# Shaping a minibinder against CheW

The binder covers a patch of strands, loops and neighboring helix on the chemotaxis protein CheW from Fischerella. This surface mixes nonpolar side chains, including valines, a methionine and a tryptophan, with polar side chains and exposed backbone. The binder has 63 residues and meets it with two helices.

Target sequence: MKTENKQRYLSLTLKDKYIALITLEHVQEIFTIDLTNICRVPQVSSCVVGVYNWRGEMLWLVDLERMFGYPPLGSQTDLFSKLMVIKLQYQGKSLGILVREIRDIENLDIQFLKSPDEHLFSLELSPFVQGYFISPSEEILISLNTKAIFQAQIGVGN

Starting binder: MSEELEEEFEERFEEQFEDFEEDFIELWINFNGPDSLSPELEEERESILAEIRRKFLPQFRRQ

Here is the predicted structure of the unmutated complex.
Amino acid sequence: MKTENKQRYLSLTLKDKYIALITLEHVQEIFTIDLTNICRVPQVSSCVVGVYNWRGEMLWLVDLERMFGYPPLGSQTDLFSKLMVIKLQYQGKSLGILVREIRDIENLDIQFLKSPDEHLFSLELSPFVQGYFISPSEEILISLNTKAIFQAQIGVGN
Amino acid sequence: MSEELEEEFEERFEEQFEDFEEDFIELWINFNGPDSLSPELEEERESILAEIRRKFLPQFRRQ
Repeated sequence: MKTENKQRYLSLTLKDKYIALITLEHVQEIFTIDLTNICRVPQVSSCVVGVYNWRGEMLWLVDLERMFGYPPLGSQTDLFSKLMVIKLQYQGKSLGILVREIRDIENLDIQFLKSPDEHLFSLELSPFVQGYFISPSEEILISLNTKAIFQAQIGVGN
Repeated sequence: MSEELEEEFEERFEEQFEDFEEDFIELWINFNGPDSLSPELEEERESILAEIRRKFLPQFRRQ
């Protein structure tokens, strides 16, 4: 019978203590970078920070919180802070997403994944929400749509 | 570094840069809309690509 409906997620904290989840199978690597090592790429999207040389690969970097309508990561007062990058892989493409804080690996039962209600999430966030869980402590854990993240930032959805 | 190794690095870089360039141009056109065909914006686009190439080629060799 169906006894394995668990899905593993990487959980991360957004700016205001909200929790986002990324399907762990789409996470290739996690590493830190210095913002000064990013080659800026202007006039392509407000969410695109630039490109980074990851072991001989030109990796696009996007600001995940900026994508959701928050202010950009890494103010000038934070120039010496290191940021976390989650290198995603989806259908043969790679994308690095800049995040402020990674939490843990969550193993959640997908039978409890709720479909997003109309208006539950902001207009900026809603296109990227696959669904959500409600924790025992009544926190909302937002499962992100990896396909939508790739389509929004590098045009692979043509 | 031998001439053969240098040519191999340059070929790998050019493959990476061509893929990047295709993505960049599509995004750039989407961002700038119909005006992306103007000579001023096309010149700016090529200037941005040249700057990115200039910054990345030496880093790629340090692999």

All structures and effects on binding here are a prediction model's presumably sensible guesses, not measurements. Changes are always in the binder, and each trial starts from the current lead, the best design so far. Names such as Met58 denote target residues unless identified as the binder's.

## Trial 1: glutamine 16 to histidine, asparagine 32 to tyrosine, glutamine 63 to asparagine

Q: The binder's Gln16 lies against Glu57 and Met58 and hydrogen bonds to the Met58 backbone. Position 32 grazes Gln43, while 63 grazes Asn53, Arg55 and Gly56. What follows from replacing all three?

A: Predicted affinity falls sharply, and the binder cannot be placed reliably. Histidine may miss the backbone bond, though no single change can be blamed.

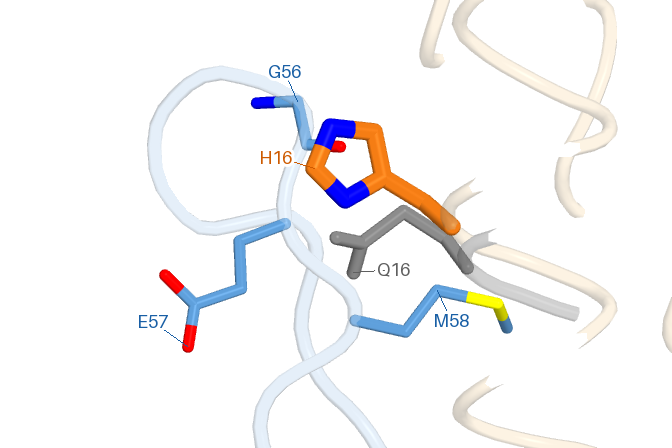
Glutamine 16 to histidine, with the old side chain gray, the new one orange, and the target's Gly56, Glu57 and Met58 blue. Here and below, any dashes link polar atoms that lie close in one sampled model; the text follows the consensus of the predictions, so the two can differ.

## Trial 2: phenylalanine 20 to arginine, phenylalanine 56 to methionine

Q: The binder's Phe20 covers Val41, Val51, Met58 and Trp60, and its Phe56 touches Cys39, Val51, Tyr52, Asn53 and Met58. How do flexible chains compare with these rings?

A: They bring a large predicted loss and an uncertain pose. Burying arginine's charge among nonpolar residues is a plausible cause, although methionine may contribute.

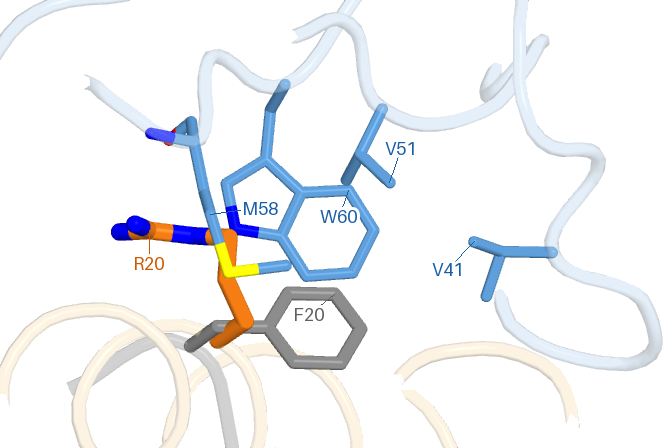
Phenylalanine 20 to arginine, overlaid on the earlier pose beside Val41, Val51, Met58 and Trp60.

## Trial 3: glutamine 16 to tyrosine, aspartate 23 to phenylalanine, phenylalanine 60 to threonine

Q: The binder's Gln16 bonds to the Met58 backbone, its Asp23 touches and hydrogen bonds to Trp60, and its Phe60 rests on Gly56. What does redistributing the aromatic rings do?

A: It is predicted to be strongly deleterious, leaving no dependable arrangement. The new rings may sacrifice hydrogen bonds that help position the first helix.

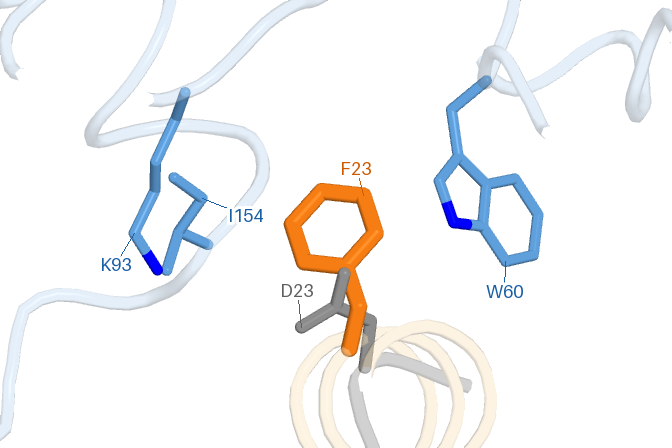
Aspartate 23 to phenylalanine, near the target's Trp60, Lys93 and Ile154.

## Trial 4: phenylalanine 24 to tryptophan, phenylalanine 60 to leucine

Q: The binder's Phe24 sits against Val41, Val44 and Trp60, and its Phe60 against Gly56. What if the first grows and the second shrinks?

A: The design ranks far lower, with its placement unresolved. Tryptophan may be too bulky here, but its effect cannot be separated from leucine's.

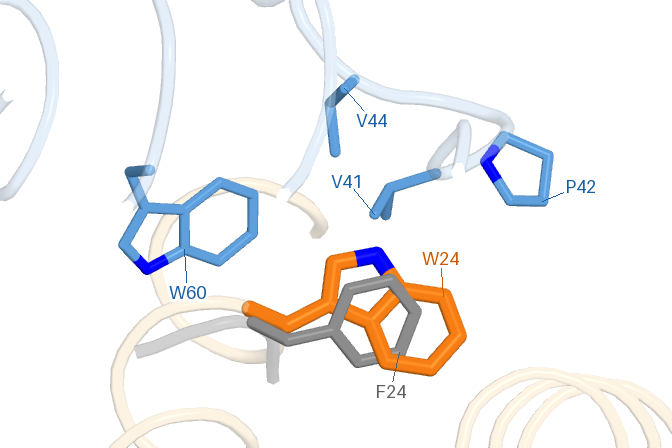
Phenylalanine 24 to tryptophan, among Val41, Pro42, Val44 and Trp60.

## Trial 5: phenylalanine 56 to tyrosine

Q: This ring contacts Cys39, Val51, Tyr52, Asn53 and Met58. What does adding a hydroxyl do?

A: Predicted affinity rises, and this becomes the current lead. Tyrosine keeps Cys39, Asn53 and Met58 but leaves Val51 and Tyr52. Elsewhere, the binder's Gln16 and Asn32 gain hydrogen bonds to the backbones of Gly56 and Gln43, respectively, its Phe31 reaches Ser45, and its Phe24 loses Trp60. The benefit may come from the whole binder settling differently.

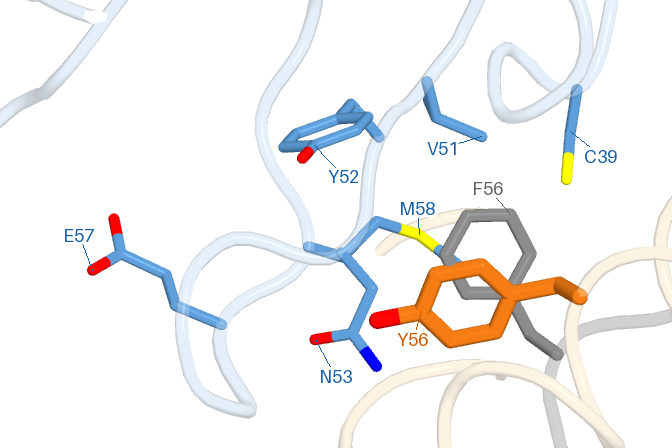
Phenylalanine 56 to tyrosine, beside Cys39, Val51, Asn53 and Met58.

## Trial 6: glutamine 59 to lysine

Q: The binder's Gln59 hydrogen bonds to the Asn37 backbone, while its own backbone bonds to Asn53. How does lysine fare?

A: It is computed to be highly unfavorable. The Asn53 bond survives, but the Asn37 bond disappears, along with the bonds just gained at binder positions 16 and 32. The binder's Gln63 loses Arg55, though its Phe24 regains Trp60. Glutamine's amide probably supports a wider polar network.

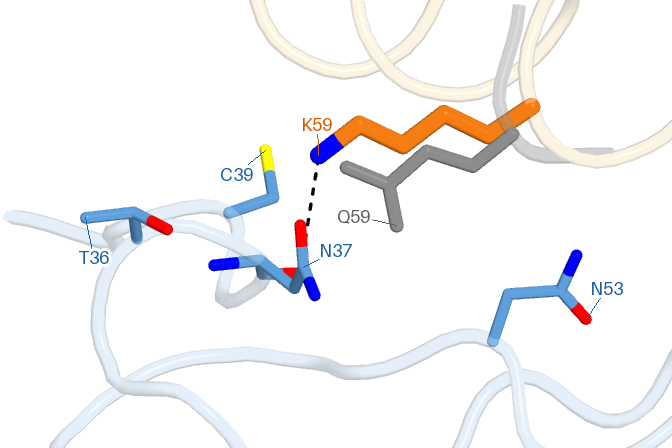
Glutamine 59 to lysine, near Thr36, Asn37, Cys39 and Asn53.

## Trial 7: tryptophan 28 to histidine, asparagine 32 to glutamine, isoleucine 52 to alanine

Q: The binder's Trp28 leans on Gln43, its Asn32 bonds to that residue's backbone, and its Ile52 meets Val41. What comes of resizing them?

A: A large predicted loss follows, without a trustworthy pose. Smaller residues at 28 and 52 may leave gaps, and the longer amide may overshoot its partner.

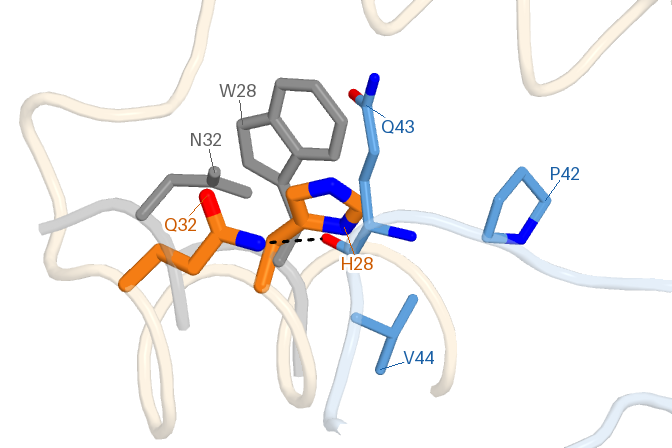
Tryptophan 28 to histidine and asparagine 32 to glutamine, by Pro42, Gln43 and Val44.

## Trial 8: aspartate 23 to isoleucine, phenylalanine 31 to leucine

Q: The binder's Asp23 bonds to Trp60, and its Phe31 spans Gln43, Val44 and Ser45. What happens with branched aliphatic residues at both?

A: Predicted affinity falls steeply, and the binder's position becomes unclear. Isoleucine's side chain cannot hydrogen bond and leucine offers less surface, so either could be responsible.

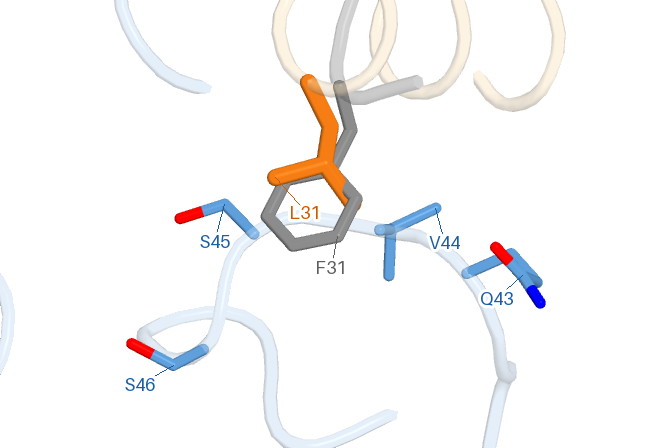
Phenylalanine 31 to leucine, alongside Gln43, Val44 and Ser45.

## Trial 9: asparagine 32 to leucine, isoleucine 52 to methionine

Q: The binder's Asn32 bonds to the Gln43 backbone, and its Ile52 touches Val41. How do leucine and methionine compare?

A: The pair ranks far lower and yields no reliable complex. Removing the amide may matter, as may exchanging a compact, branched side chain for a flexible one.

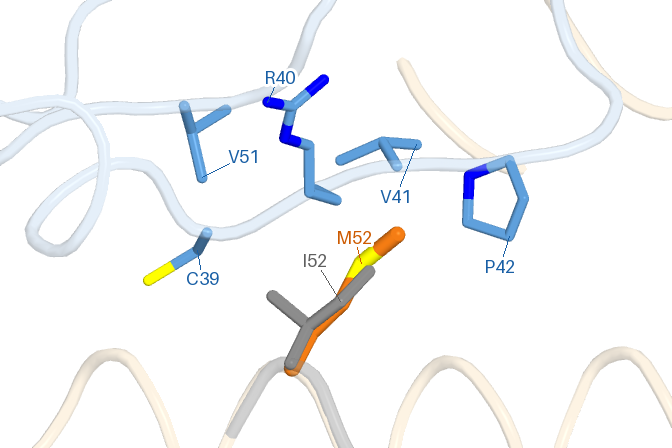
Isoleucine 52 to methionine, overlaid on the earlier pose near Cys39, Val41 and Pro42.

## Trial 10: tryptophan 28 to threonine, tyrosine 56 to aspartate

Q: The binder's Trp28 contacts Gln43, and its Tyr56 contacts Cys39, Asn53 and Met58. What if both become small and polar?

A: This is predicted to be severely deleterious, with the pose left in doubt. Lost packing and a charge beside nonpolar Met58 are likely costs.

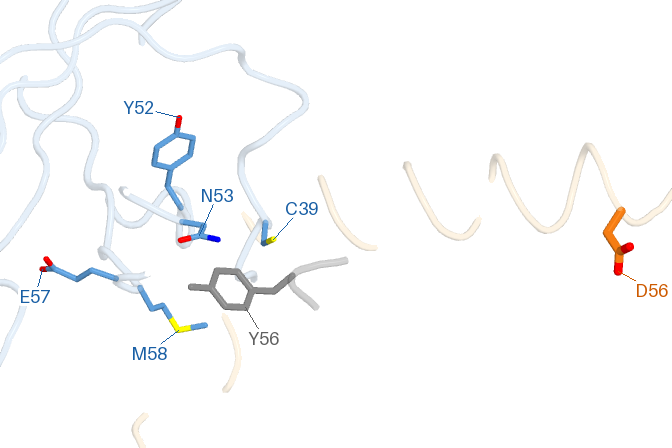
Tyrosine 56 to aspartate, overlaid on the earlier pose beside Cys39, Asn53 and Met58.

## Trial 11: phenylalanine 31 to valine

Q: This ring lies along Gln43, Val44 and Ser45. What does a smaller hydrophobic residue do here?

A: Predicted affinity falls. Valine retains Val44 and Ser45 but loses Gln43, suggesting that a ring's reach helps cover this loop.

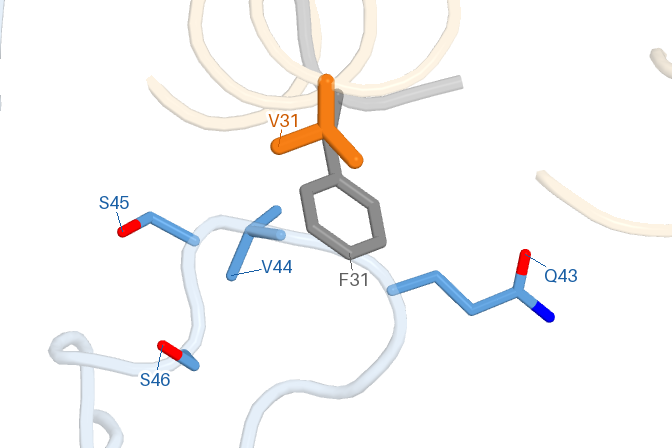
Phenylalanine 31 to valine, next to Gln43, Val44 and Ser45.

## Trial 12: lysine 55 to glutamate, phenylalanine 60 to methionine

Q: The binder's Lys55 touches Cys39 and hydrogen bonds to the backbones of Thr36 and Ile38. Its Phe60 now only brushes Asn53 and Gly56. What results from reversing the charge and replacing the ring?

A: The result is a predicted gain, and both changes enter the current lead. Glutamate keeps Cys39 but loses the hydrogen bonds, while methionine brushes the same residues as the ring did. These contacts do not explain the gain.

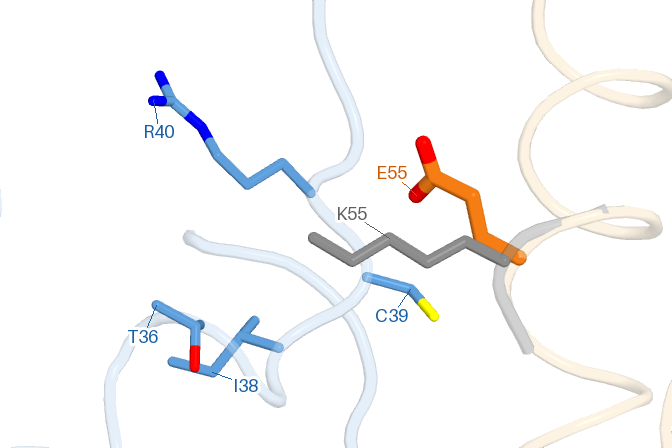
Lysine 55 to glutamate, near Thr36, Ile38, Cys39 and Arg40.

## Trial 13: aspartate 23 to tyrosine, isoleucine 48 to serine, tyrosine 56 to arginine

Q: The binder's Asp23 bonds to Trp60, and its Ile48 covers Pro42 and Gln43. Its Tyr56, still against Cys39, now also hydrogen bonds to Asn53 and the Met58 backbone. How do their replacements fare?

A: Together they are computed to be very unfavorable, and no clear docking emerges. A partly buried arginine, lost cover over Pro42 or a disrupted Trp60 bond could each contribute.

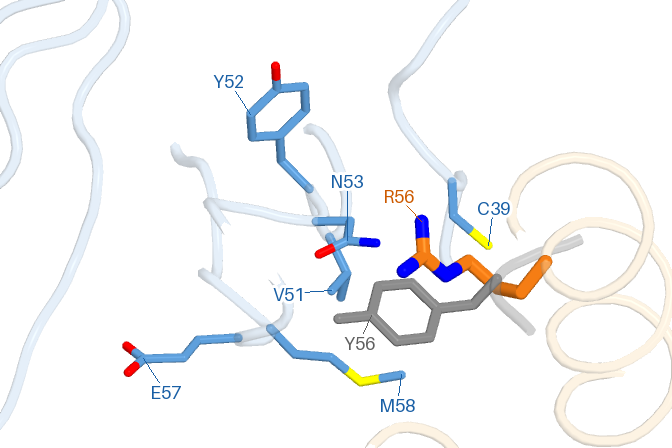
Tyrosine 56 to arginine, among Cys39, Val51, Asn53 and Met58.

## Trial 14: glutamate 44 to aspartate, isoleucine 48 to methionine, glutamine 63 to methionine

Q: The binder's Glu44 hydrogen bonds to Gln43, its Ile48 meets Pro42 and Gln43, and its Gln63 rests on Asn53 and Gly56. What do a shorter acid and two methionines bring?

A: The design ranks lower. Aspartate makes no lasting contact, position 48 keeps only Pro42, and position 63 moves to Arg55. The binder's Trp28 also leaves Gln43, so a looser hold on that target residue may explain the result.

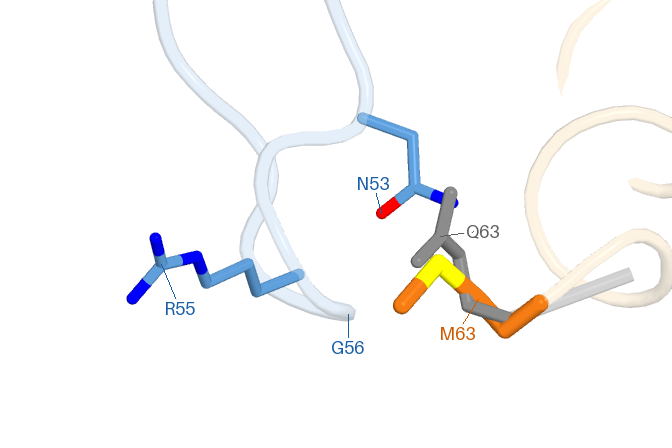
Glutamine 63 to methionine, by Asn53, Arg55 and Gly56.

## Trial 15: phenylalanine 20 to valine

Q: This ring reaches Val41, Val51, Met58 and Trp60. What if the position stays nonpolar but shrinks?

A: There is a large predicted loss. Valine reaches only Met58 and Trp60. The binder's Phe13, Gln16 and Phe17 close onto Met58, but its Tyr56 and Gln59 lose hydrogen bonds to Met58 and Asn53, respectively. With these neighbors, the binder may be unable to close the gap without disturbing its second helix.

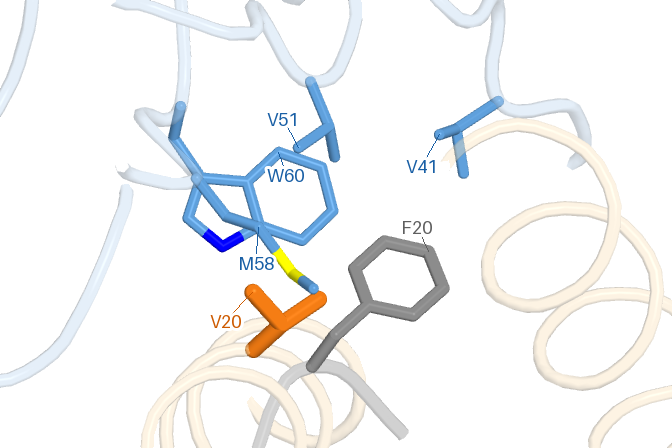
Phenylalanine 20 to valine, facing Val41, Val51, Met58 and Trp60.

## Trial 16: asparagine 32 to histidine, tyrosine 56 to phenylalanine

Q: The binder's Asn32 bonds to the Gln43 backbone, while its Tyr56 touches Cys39 and bonds to Asn53 and Met58. What happens when histidine arrives and the hydroxyl goes?

A: The pair is predicted to be roughly neutral, so the current lead stays. Histidine touches and hydrogen bonds to Gln43. Phenylalanine gives up tyrosine's bonds but recovers Val51 and Tyr52. Elsewhere, packing on Met58 and Trp60 grows, while binder positions 16 and 59 lose hydrogen bonds and 31 leaves Ser45. These exchanges may cancel.

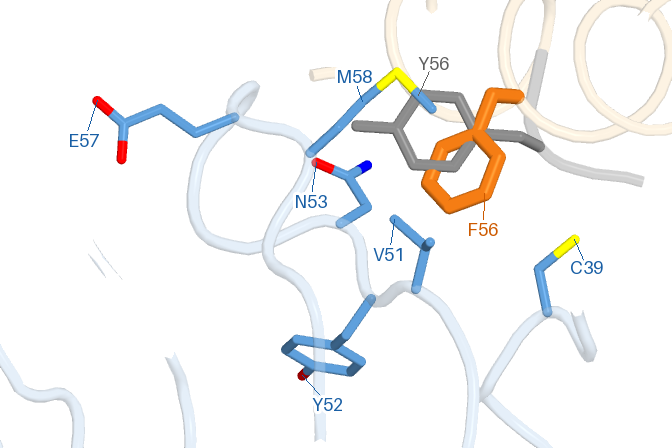
Tyrosine 56 to phenylalanine, beside Cys39, Val51, Tyr52, Asn53 and Met58.

## Trial 17: phenylalanine 20 to valine, phenylalanine 31 to tyrosine, tyrosine 56 to leucine

Q: The binder's Phe20 covers Val41, Val51, Met58 and Trp60, its Phe31 spans Gln43 to Ser45, and its Tyr56 touches Cys39 and bonds to Asn53 and Met58. What follows when all three change?

A: Predicted affinity rises, and all three join the current lead. Valine again meets only Met58 and Trp60, tyrosine keeps the loop contacts, and leucine touches Cys39, Val51 and Met58. Binder positions 13, 16 and 17 again close onto Met58, and 59 loses its backbone bond to Asn53.

Valine alone is a large predicted loss, so context matters. Leucine may compensate by reaching the vacated Val51, although tyrosine could also contribute.

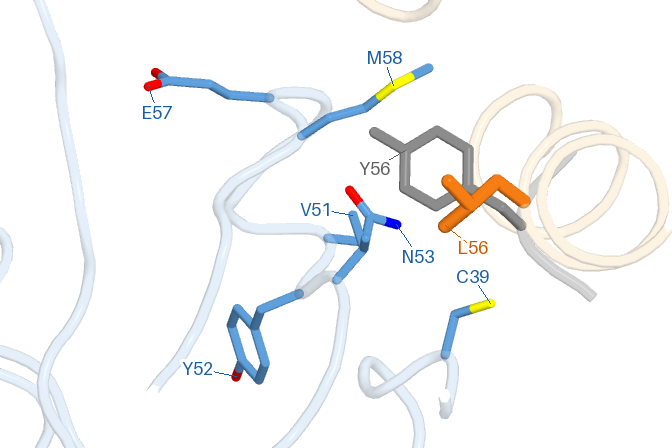
Tyrosine 56 to leucine, near Cys39, Val51, Asn53 and Met58.

## The resulting design and what CheW asks of a binder

The design from trial 17 is the best overall, ranking far higher than the start with a confidently predicted interface. It carries phenylalanine 20 to valine, phenylalanine 31 to tyrosine, lysine 55 to glutamate, phenylalanine 56 to leucine and phenylalanine 60 to methionine.

Final binder: MSEELEEEFEERFEEQFEDVEEDFIELWINYNGPDSLSPELEEERESILAEIRRELLPQMRRQ

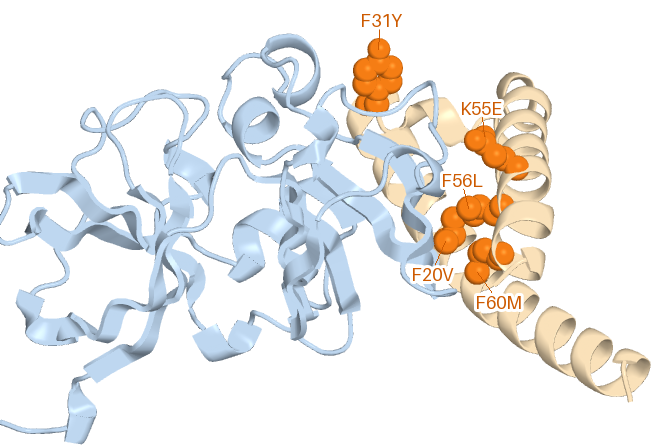
The final complex, with the target pale blue, the binder pale orange and side chains that differ from the start as orange spheres.

The predictions favor nonpolar cover over the target's Cys39, Val41, Val44, Val51, Met58 and Trp60, supplied by binder positions 13, 17, 20, 24, 27, 52 and 56. Positions 20 and 56 seem best chosen together: phenylalanine at 20 suits tyrosine at 56, whereas valine is favored only alongside leucine at 56 and tyrosine at 31. Along the target's Pro42 to Ser45 loop, the favored designs have rings at 28 and 31 and isoleucine at 48.

Around that core, they keep polar partners: the binder's Gln16 for the Gly56 and Met58 backbones, its Asp23 for Trp60 and a salt bridge with Lys93, its Asn32 and Glu44 for Gln43, and its Gln59 for Asn53.

Single changes argue against lysine at 59, valine at 31 and shrinking position 20 on its own. Less certainly, because the changes come in groups, the predictions also disfavor charges at 20 or 56, extra bulk at 24, and replacing the polar residues at 16 or 23 with rings or nonpolar chains.